A minibinder against thioredoxin from a Spirochaetaceae bacterium

The binder covered a patch of thioredoxin from a Spirochaetaceae bacterium, formed mainly by a short helix and the loop that follows it. The helix presented mostly small side chains, the loop carried larger hydrophobic ones, and charged residues lay around the rim. All structures and effects on binding described here were computed, and none was measured.

Target sequence: MTSVQSVQDMENVVLSNTWVCIFFTRSNCAASAADLPRVRRMLNKFSDMVGCIFNIDDEPAAAGRYLVFDTPAVIVYFNGKPVIRQTGGVTPNEIYNALQQMHQQQDLS

Starting binder, 73 residues: SRIEKAVELLKEMDTETSEGKVRLAEEFIEEFDAAVAEGQKEKLKKAIKEAKKEIKSKSVKNFIDYFLKKLSQ

Predicted complex (target, then binder):
């Protein structure tokens, strides 16, 4: 997973890759520190997934651009469009199940 | 009015949970975009700046600043 520090750089990643997962964190967030390794491990099961870490303390525009007001939060993009959104908490197993199902639908098209 | 609704939504966001803030922010964006489309850019900008003075949440202030920047483009 790669740290991205600006909205502009993150937008470039989202538009340049088929699957992008953004994990939103902030400094001194124990829940984010606990959930990041679980999300990273889950994302490693998908070879086509680009994983990014975005610290909202470094970029205040996150509130307006991504509607992220607290951490941890996750947004997954497919072809530049958001397809999974978890705010107010992150449940890696639910994200995994949704991604697994979406990858199966993509393969069967 | 659309501008009055937008200001109410910002004030409600200030005391909401993270999930509540997201829901209210989506409603605000609808009213914001409609007001801009109706040619009310300057009235909207003034109203949002005034509302920001009553906001205590840093994340809601950041949200407001993002949209104030859009009005300056």
């Amino acid at each position: 997973m790669t740290s991205v520090q600006s909205v502009q750089d993150m937008e470039n990643v989202v538009l340049s890759n088929t699957w992008v997962c953004i994990f939103f964190t902030r400094s001194n967030c124990a829940a984010s520190a606990a959930d990041l390794p679980r999300v990273r491990r889950m994302l490693n099961k998908f070879s086509d997934m680009v994983g990014c870490i975005f610290n909202i303390d470094d970029e205040p525009a996150a509130a307006g651009r991504y509607l992220v007001f607290d951490t941890p939060a996750v947004i997954v993009y497919f072809n530049g469009k958001p397809v999974i959104r978890q705010t107010g908490g992150v449940t890696p197993n639910e994200i995994y199940n949704a991604l697994q199902q979406m990858h199966q639908q993509q393969d069967l098209s | 009015s659309r501008i009055e609704k937008a200001v109410e939504l910002l004030k409600e966001m200030d005391t909401e949970t993270s999930e509540g803030k997201v829901r209210l922010a989506e409603e605000f964006i609808e009213e914001f975009d409609a007001a801009v489309a109706e040619g009310q850019k300057e009235k909207l900008k003034k109203a949002i700046k005034e509302a920001k003075k009553e906001i205590k949440s840093k994340s809601v202030k950041n949200f407001i600043d993002y949209f104030l920047k859009k009005l300056s483009q």

At the outset, binder helix 4 lay against the target helix spanning Pro60 to Arg65, while side chains from binder helices 1, 2 and 4 gathered around the target loop bearing Leu67 and Phe69. Each mutant was made from and compared with the current lead, the best design up to that point.

The first mutant was F63A/L71A, in binder helix 4. Binder Phe63 had rested against target Ala63, Gly64, Leu67 and Phe69, whereas Leu71 had no consistent target contact. The pair was predicted to improve binding and became the current lead. The new binder Ala63 kept contact with target Ala63 and Phe69, and Ala71 stayed off the interface. Removing the ring may have let the helix settle more comfortably, although the substitutions were not separated.

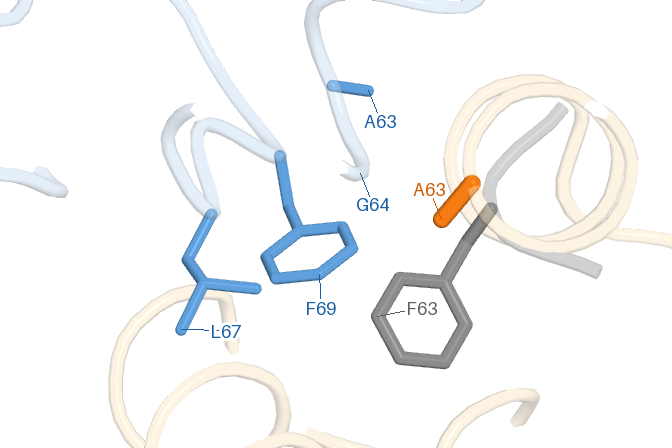
F63A beside target Ala63, Gly64, Leu67 and Phe69, with the old side chain in gray, the new one in orange and target residues in blue. Here and below, any dashes link polar atoms that lie close in one sampled model; the text goes by what most predictions agree on, which may be fewer bonds.

A25G removed a methyl group from binder helix 2 that now touched target Leu67 and Phe69. This substitution was predicted to improve binding, and it was carried forward. Gly25 only grazed target Leu67, but binder Val22 gained contact with target Arg85. Glycine usually costs helix stability, so the benefit may have come from a closer approach of helix 2.

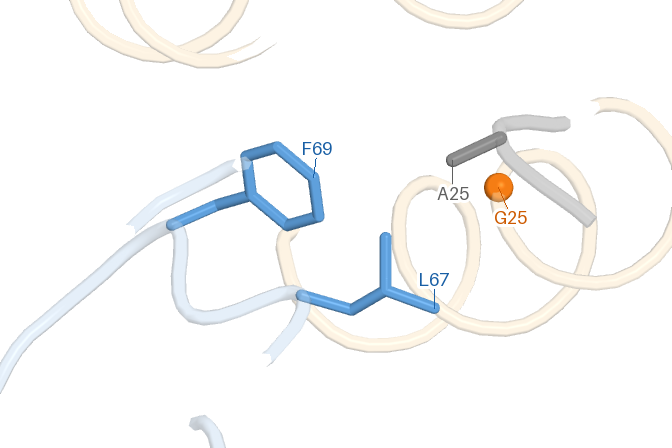
A25G with target Leu67 and Phe69.

S59T/A63F altered binder Ser59, which touched target Phe69, and binder Ala63, which touched target Ala63 and Phe69. It was predicted to impair binding severely. Thr59 kept the serine's contact, Phe63 reached target Gly64 and Leu67 again, and binder Val22 and Glu26 also came against Leu67. Added contacts thus did not mean a better fit. Given the first mutant, the restored ring was the likelier cause.

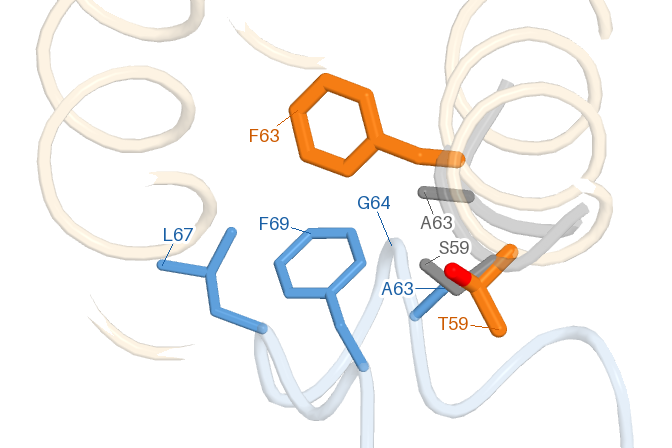
A63F and S59T with target Ala63, Gly64, Leu67 and Phe69.

In K21A/F67L, the binder residues replaced were Lys21, which lay against target Phe69, and Phe67, which covered target Gly64. A large impairment of binding was predicted, and the mutant could not be placed reliably on the target. Both substitutions removed nonpolar surface from the interface, so either might have been responsible.

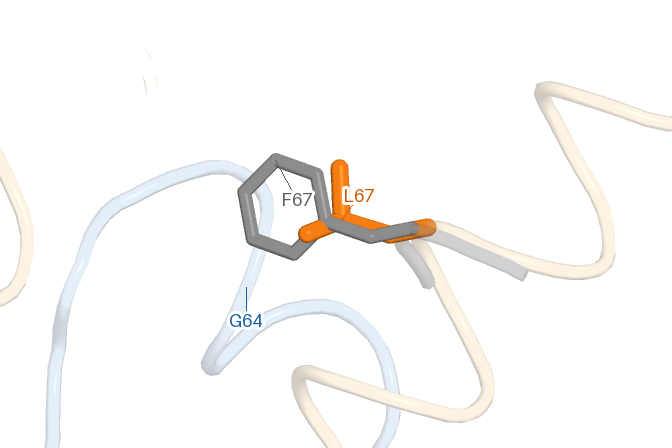
F67L near target Gly64, with the mutant overlaid on the current lead's pose.

K21I/F67A changed the same binder residues, the lysine beside target Phe69 and the phenylalanine over target Gly64. This pair too was predicted to impair binding greatly, leaving no dependable model of the complex. A branched isoleucine may have been a poor stand-in for lysine's long, flexible chain, and alanine may have left Gly64 uncovered.

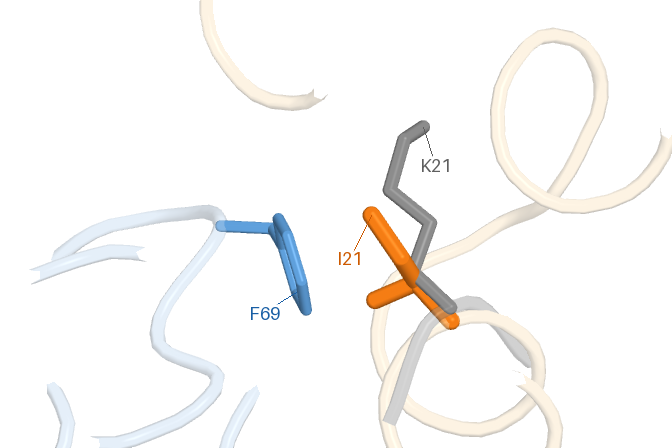
K21I near target Phe69, overlaid on the current lead's pose.

A63G/Y66D replaced binder Ala63, in contact with target Ala63 and Phe69, and binder Tyr66, which lay across target Ala61, Gly64 and Arg65. Binding was predicted to be strongly impaired, and the binder's position became uncertain. Plausibly, a short, charged aspartate could not replace the ring's broad packing surface, while glycine removed a contact and loosened the helix.

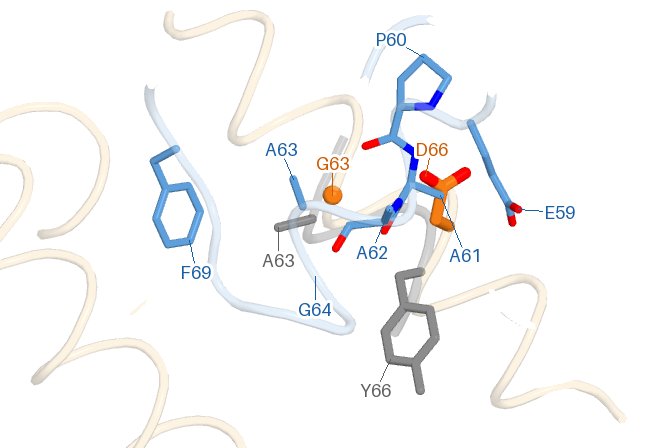
Y66D and A63G overlaid on the current lead's pose, with target Glu59 to Gly64 and Phe69.

The single substitution A63I enlarged the binder alanine facing target Ala63 and Phe69. It was predicted to impair binding sharply, and no trustworthy arrangement of the complex emerged. Size alone was an incomplete explanation, since designs with the larger phenylalanine had still docked. Isoleucine branches next to the backbone, where room was probably scarcest.

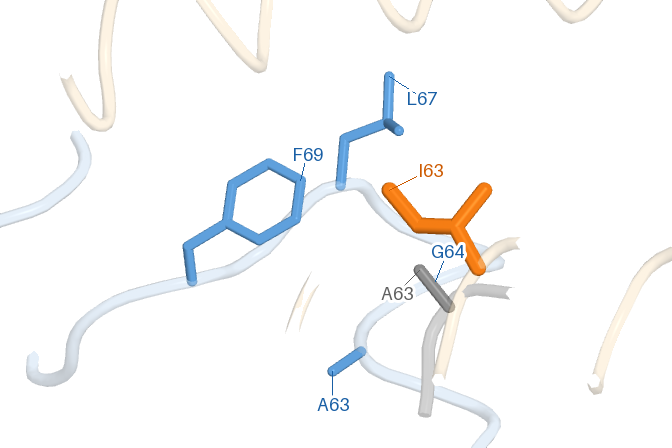
A63I with target Ala63, Gly64, Leu67 and Phe69.

K21A, now on its own, shortened the binder lysine that lay against target Phe69. That was enough for a predicted severe impairment of binding, with no well-defined placement on the target. The lysine's methylene groups probably served as hydrophobic packing for the aromatic ring. This loss could have accounted for the K21A/F67L result, leaving the effect of F67L unknown.

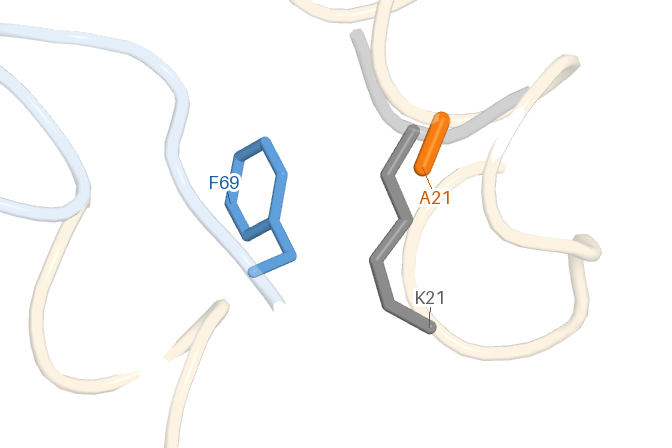
K21A near target Phe69, overlaid on the current lead's pose.

S18A removed the hydroxyl of binder Ser18, a helix 2 residue that only brushed target Phe69, Asp70 and Thr87. Predicted binding was essentially unchanged, and the current lead was retained. Ala18 made the same glancing contacts, suggesting that the hydroxyl contributed little.

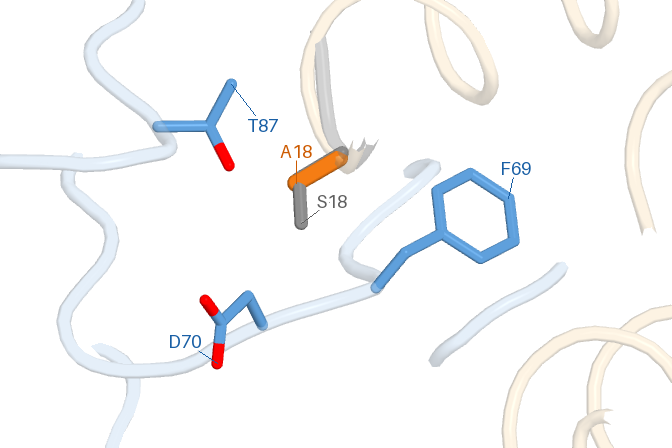
S18A with target Phe69, Asp70 and Thr87.

K69E reversed the charge of binder Lys69, which had no persistent target contact from its place in helix 4. The substitution was predicted to leave binding about the same and was not kept. Glu69 likewise found no steady partner, which probably explained why its charge mattered little in this design.

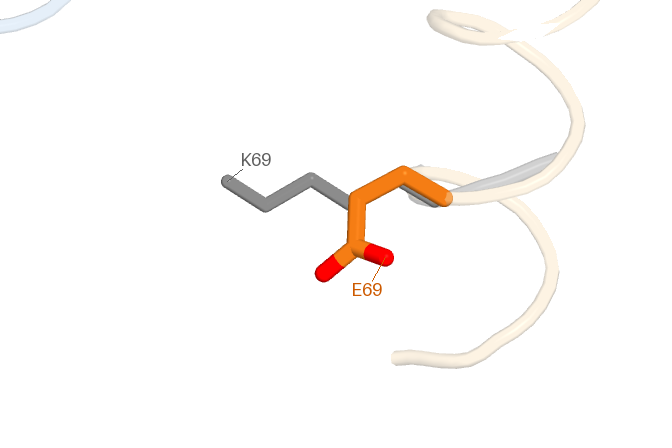
K69E on the binder, with no target residue near enough to be drawn.

S18D/E26R changed binder Ser18, lightly touching target Phe69, Asp70 and Thr87, and binder Glu26, which skimmed target Leu67 from further along helix 2. Together they were predicted to impair binding. Asp18 pressed against target Phe69 but sat close to the negative Asp70, while binder Arg26 approached the positive target Arg85. Repulsion at either site, or both, was the likely cost.

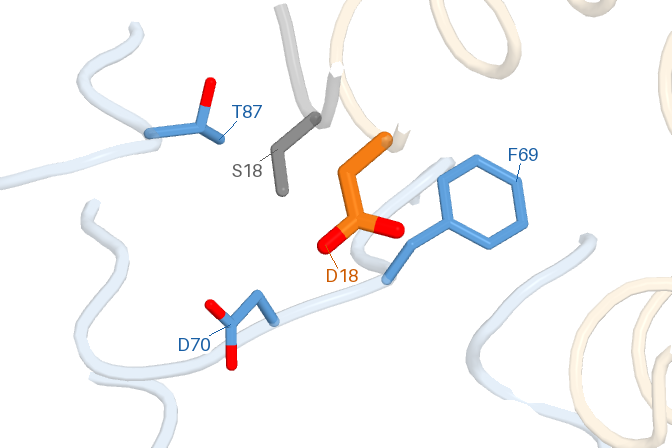
S18D with target Phe69, Asp70 and Thr87.

With A63E, glutamate replaced the binder methyl group that met target Ala63 and Phe69. The prediction was for heavily impaired binding, without a credible docked structure. A longer, charged side chain was probably hard to accommodate in this close, nonpolar space, where it would have had to shed its water.

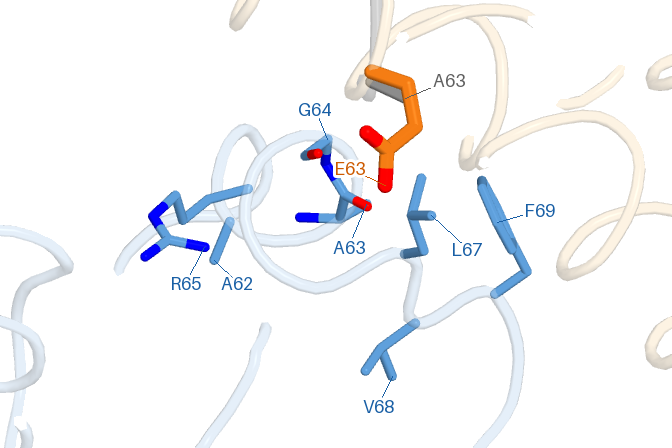
A63E overlaid on the current lead's pose, with target residues including Ala63, Gly64, Leu67 and Phe69.

M13F/K21M/Y66R replaced binder Met13 in helix 1 and Lys21, both against target Phe69, along with binder Tyr66, over target Ala61, Gly64 and Arg65. The combination was predicted to impair binding greatly, and its contacts could not be assigned. Packing around Phe69 may have been disturbed, or the new arginine repelled by target Arg65, but no single substitution could be blamed.

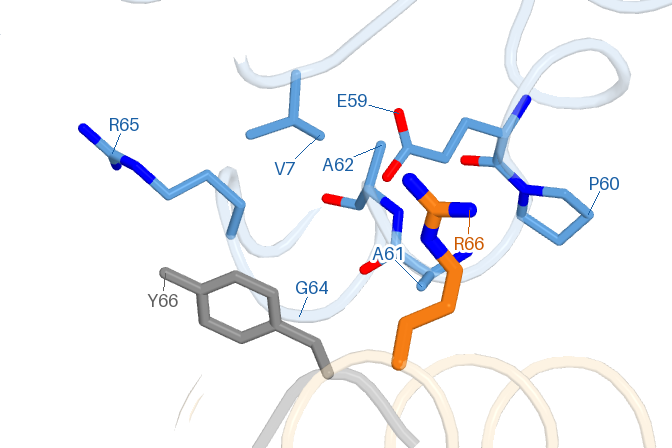
Y66R overlaid on the current lead's pose, with target residues including Val7, Ala61, Gly64 and Arg65.

K21M/F67Y exchanged the binder lysine on target Phe69 for methionine and added a hydroxyl to the binder ring on target Gly64. Binding was again predicted to be severely impaired, with no reliable orientation for the binder. The hydroxyl may have lacked room or a hydrogen-bond partner. Alternatively, since methionine preserves a long unbranched chain, the lysine's charged tip may also have mattered.

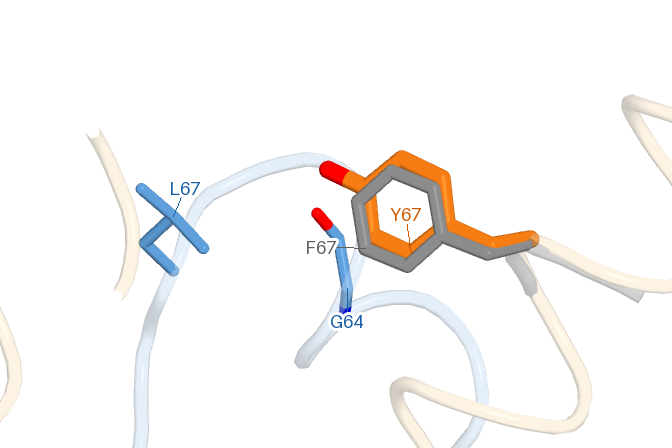
F67Y near target Gly64 and Leu67, overlaid on the current lead's pose.

S59T/N62D/Y66W ran along binder helix 4, where Ser59 touched target Phe69, Asn62 touched target Pro60, and Tyr66 covered target Ala61, Gly64 and Arg65. This mutant was predicted to improve binding and became the current lead. Thr59 and Asp62 kept their predecessors' contacts, while Trp66 retained those of tyrosine and extended to target Val7. Binder Lys69 also now formed a salt bridge with target Glu59. The broader indole ring was a plausible source of the gain, though its share was not isolated.

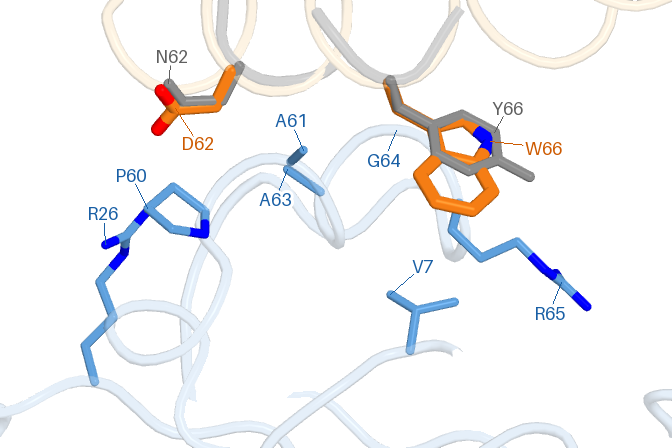
Y66W and N62D with target Val7, Arg26, Pro60, Ala61, Ala63, Gly64 and Arg65.

S18D/E19L/K21F fell in binder helix 2, where Ser18 grazed target Phe69 and Asp70, Glu19 just reached target Thr87, and Lys21 rested on target Phe69. It was predicted to impair binding by a wide margin, and no convincing complex was obtained. Loss of the lysine was a likely contributor in view of K21A, and the new aspartate may have added repulsion from target Asp70.

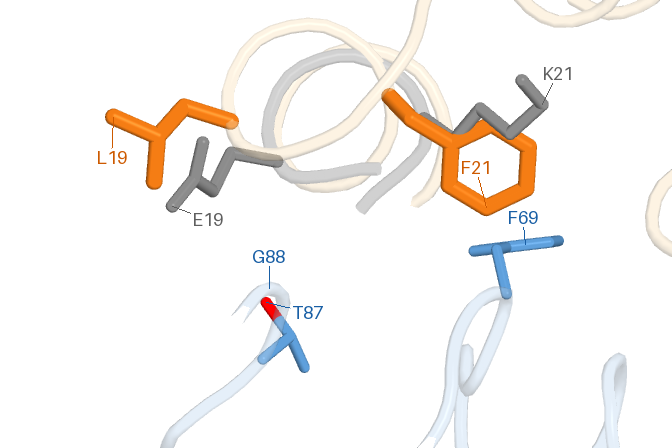
K21F and E19L near target Phe69, Thr87 and Gly88, overlaid on the current lead's pose.

V22P/W66Y/K69R replaced binder Val22, against target Phe69 and Arg85; binder Trp66, over target Val7, Ala61, Gly64 and Arg65; and binder Lys69, paired with target Glu59. These substitutions were predicted to impair binding drastically and left the binding mode unresolved. Proline, which lacks the amide hydrogen used in helical bonding, may have distorted helix 2. Tyrosine had served in earlier leads and arginine preserved the charge, making them less likely, though possible, causes.

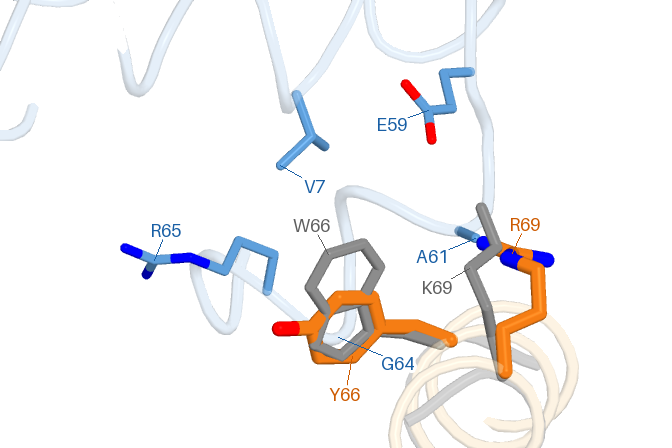
W66Y and K69R overlaid on the current lead's pose, with target Val7, Glu59, Ala61, Gly64 and Arg65.

The best design overall was therefore the lead produced by S59T/N62D/Y66W. Relative to the start it carried A25G/S59T/N62D/F63A/Y66W/L71A, which together were predicted to improve binding greatly, and its interface was modelled with confidence.

Final binder sequence: SRIEKAVELLKEMDTETSEGKVRLGEEFIEEFDAAVAEGQKEKLKKAIKEAKKEIKSKTVKDAIDWFLKKASQ

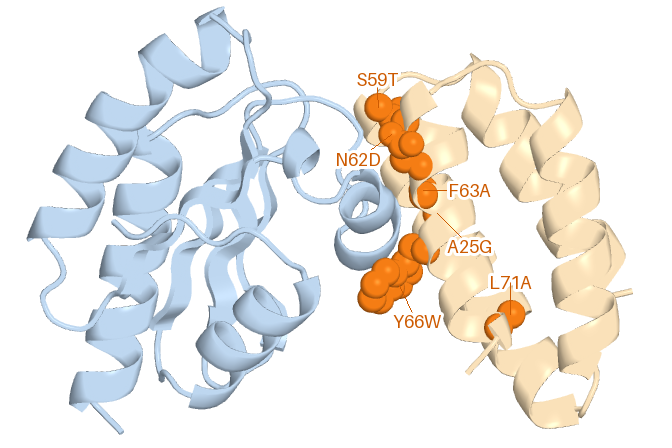
The whole final complex, with the target in pale blue, the binder in pale orange and side chains that differ from the start as orange spheres.

Overall, the predictions favored a binder that surrounded target Phe69 with nonpolar surface, supplied by binder Met13, Lys21, Val22, Thr59 and Ala63, with binder Ile29 against target Leu67. Over the target helix they favored aromatic rings, with binder Phe67 on target Gly64 and binder Trp66 spanning target Val7, Ala61, Gly64 and Arg65, although both positions were varied only alongside others. Small side chains were preferred where the binder appeared to approach closely: glycine over alanine at position 25, and alanine at position 63. At the edge, binder Asp62 met target Pro60 and binder Lys69 paired with target Glu59, while binder position 18 accepted either serine or alanine.

The predictions argued most directly against trimming binder Lys21 to alanine and against isoleucine or glutamate at binder position 63, and every other mutant lacking that lysine also fared far worse. On the weaker evidence of combined substitutions, they disfavored phenylalanine at binder position 63, charged residues at 66, replacement of Phe67, proline at 22, and like charges placed beside target Asp70 or Arg85.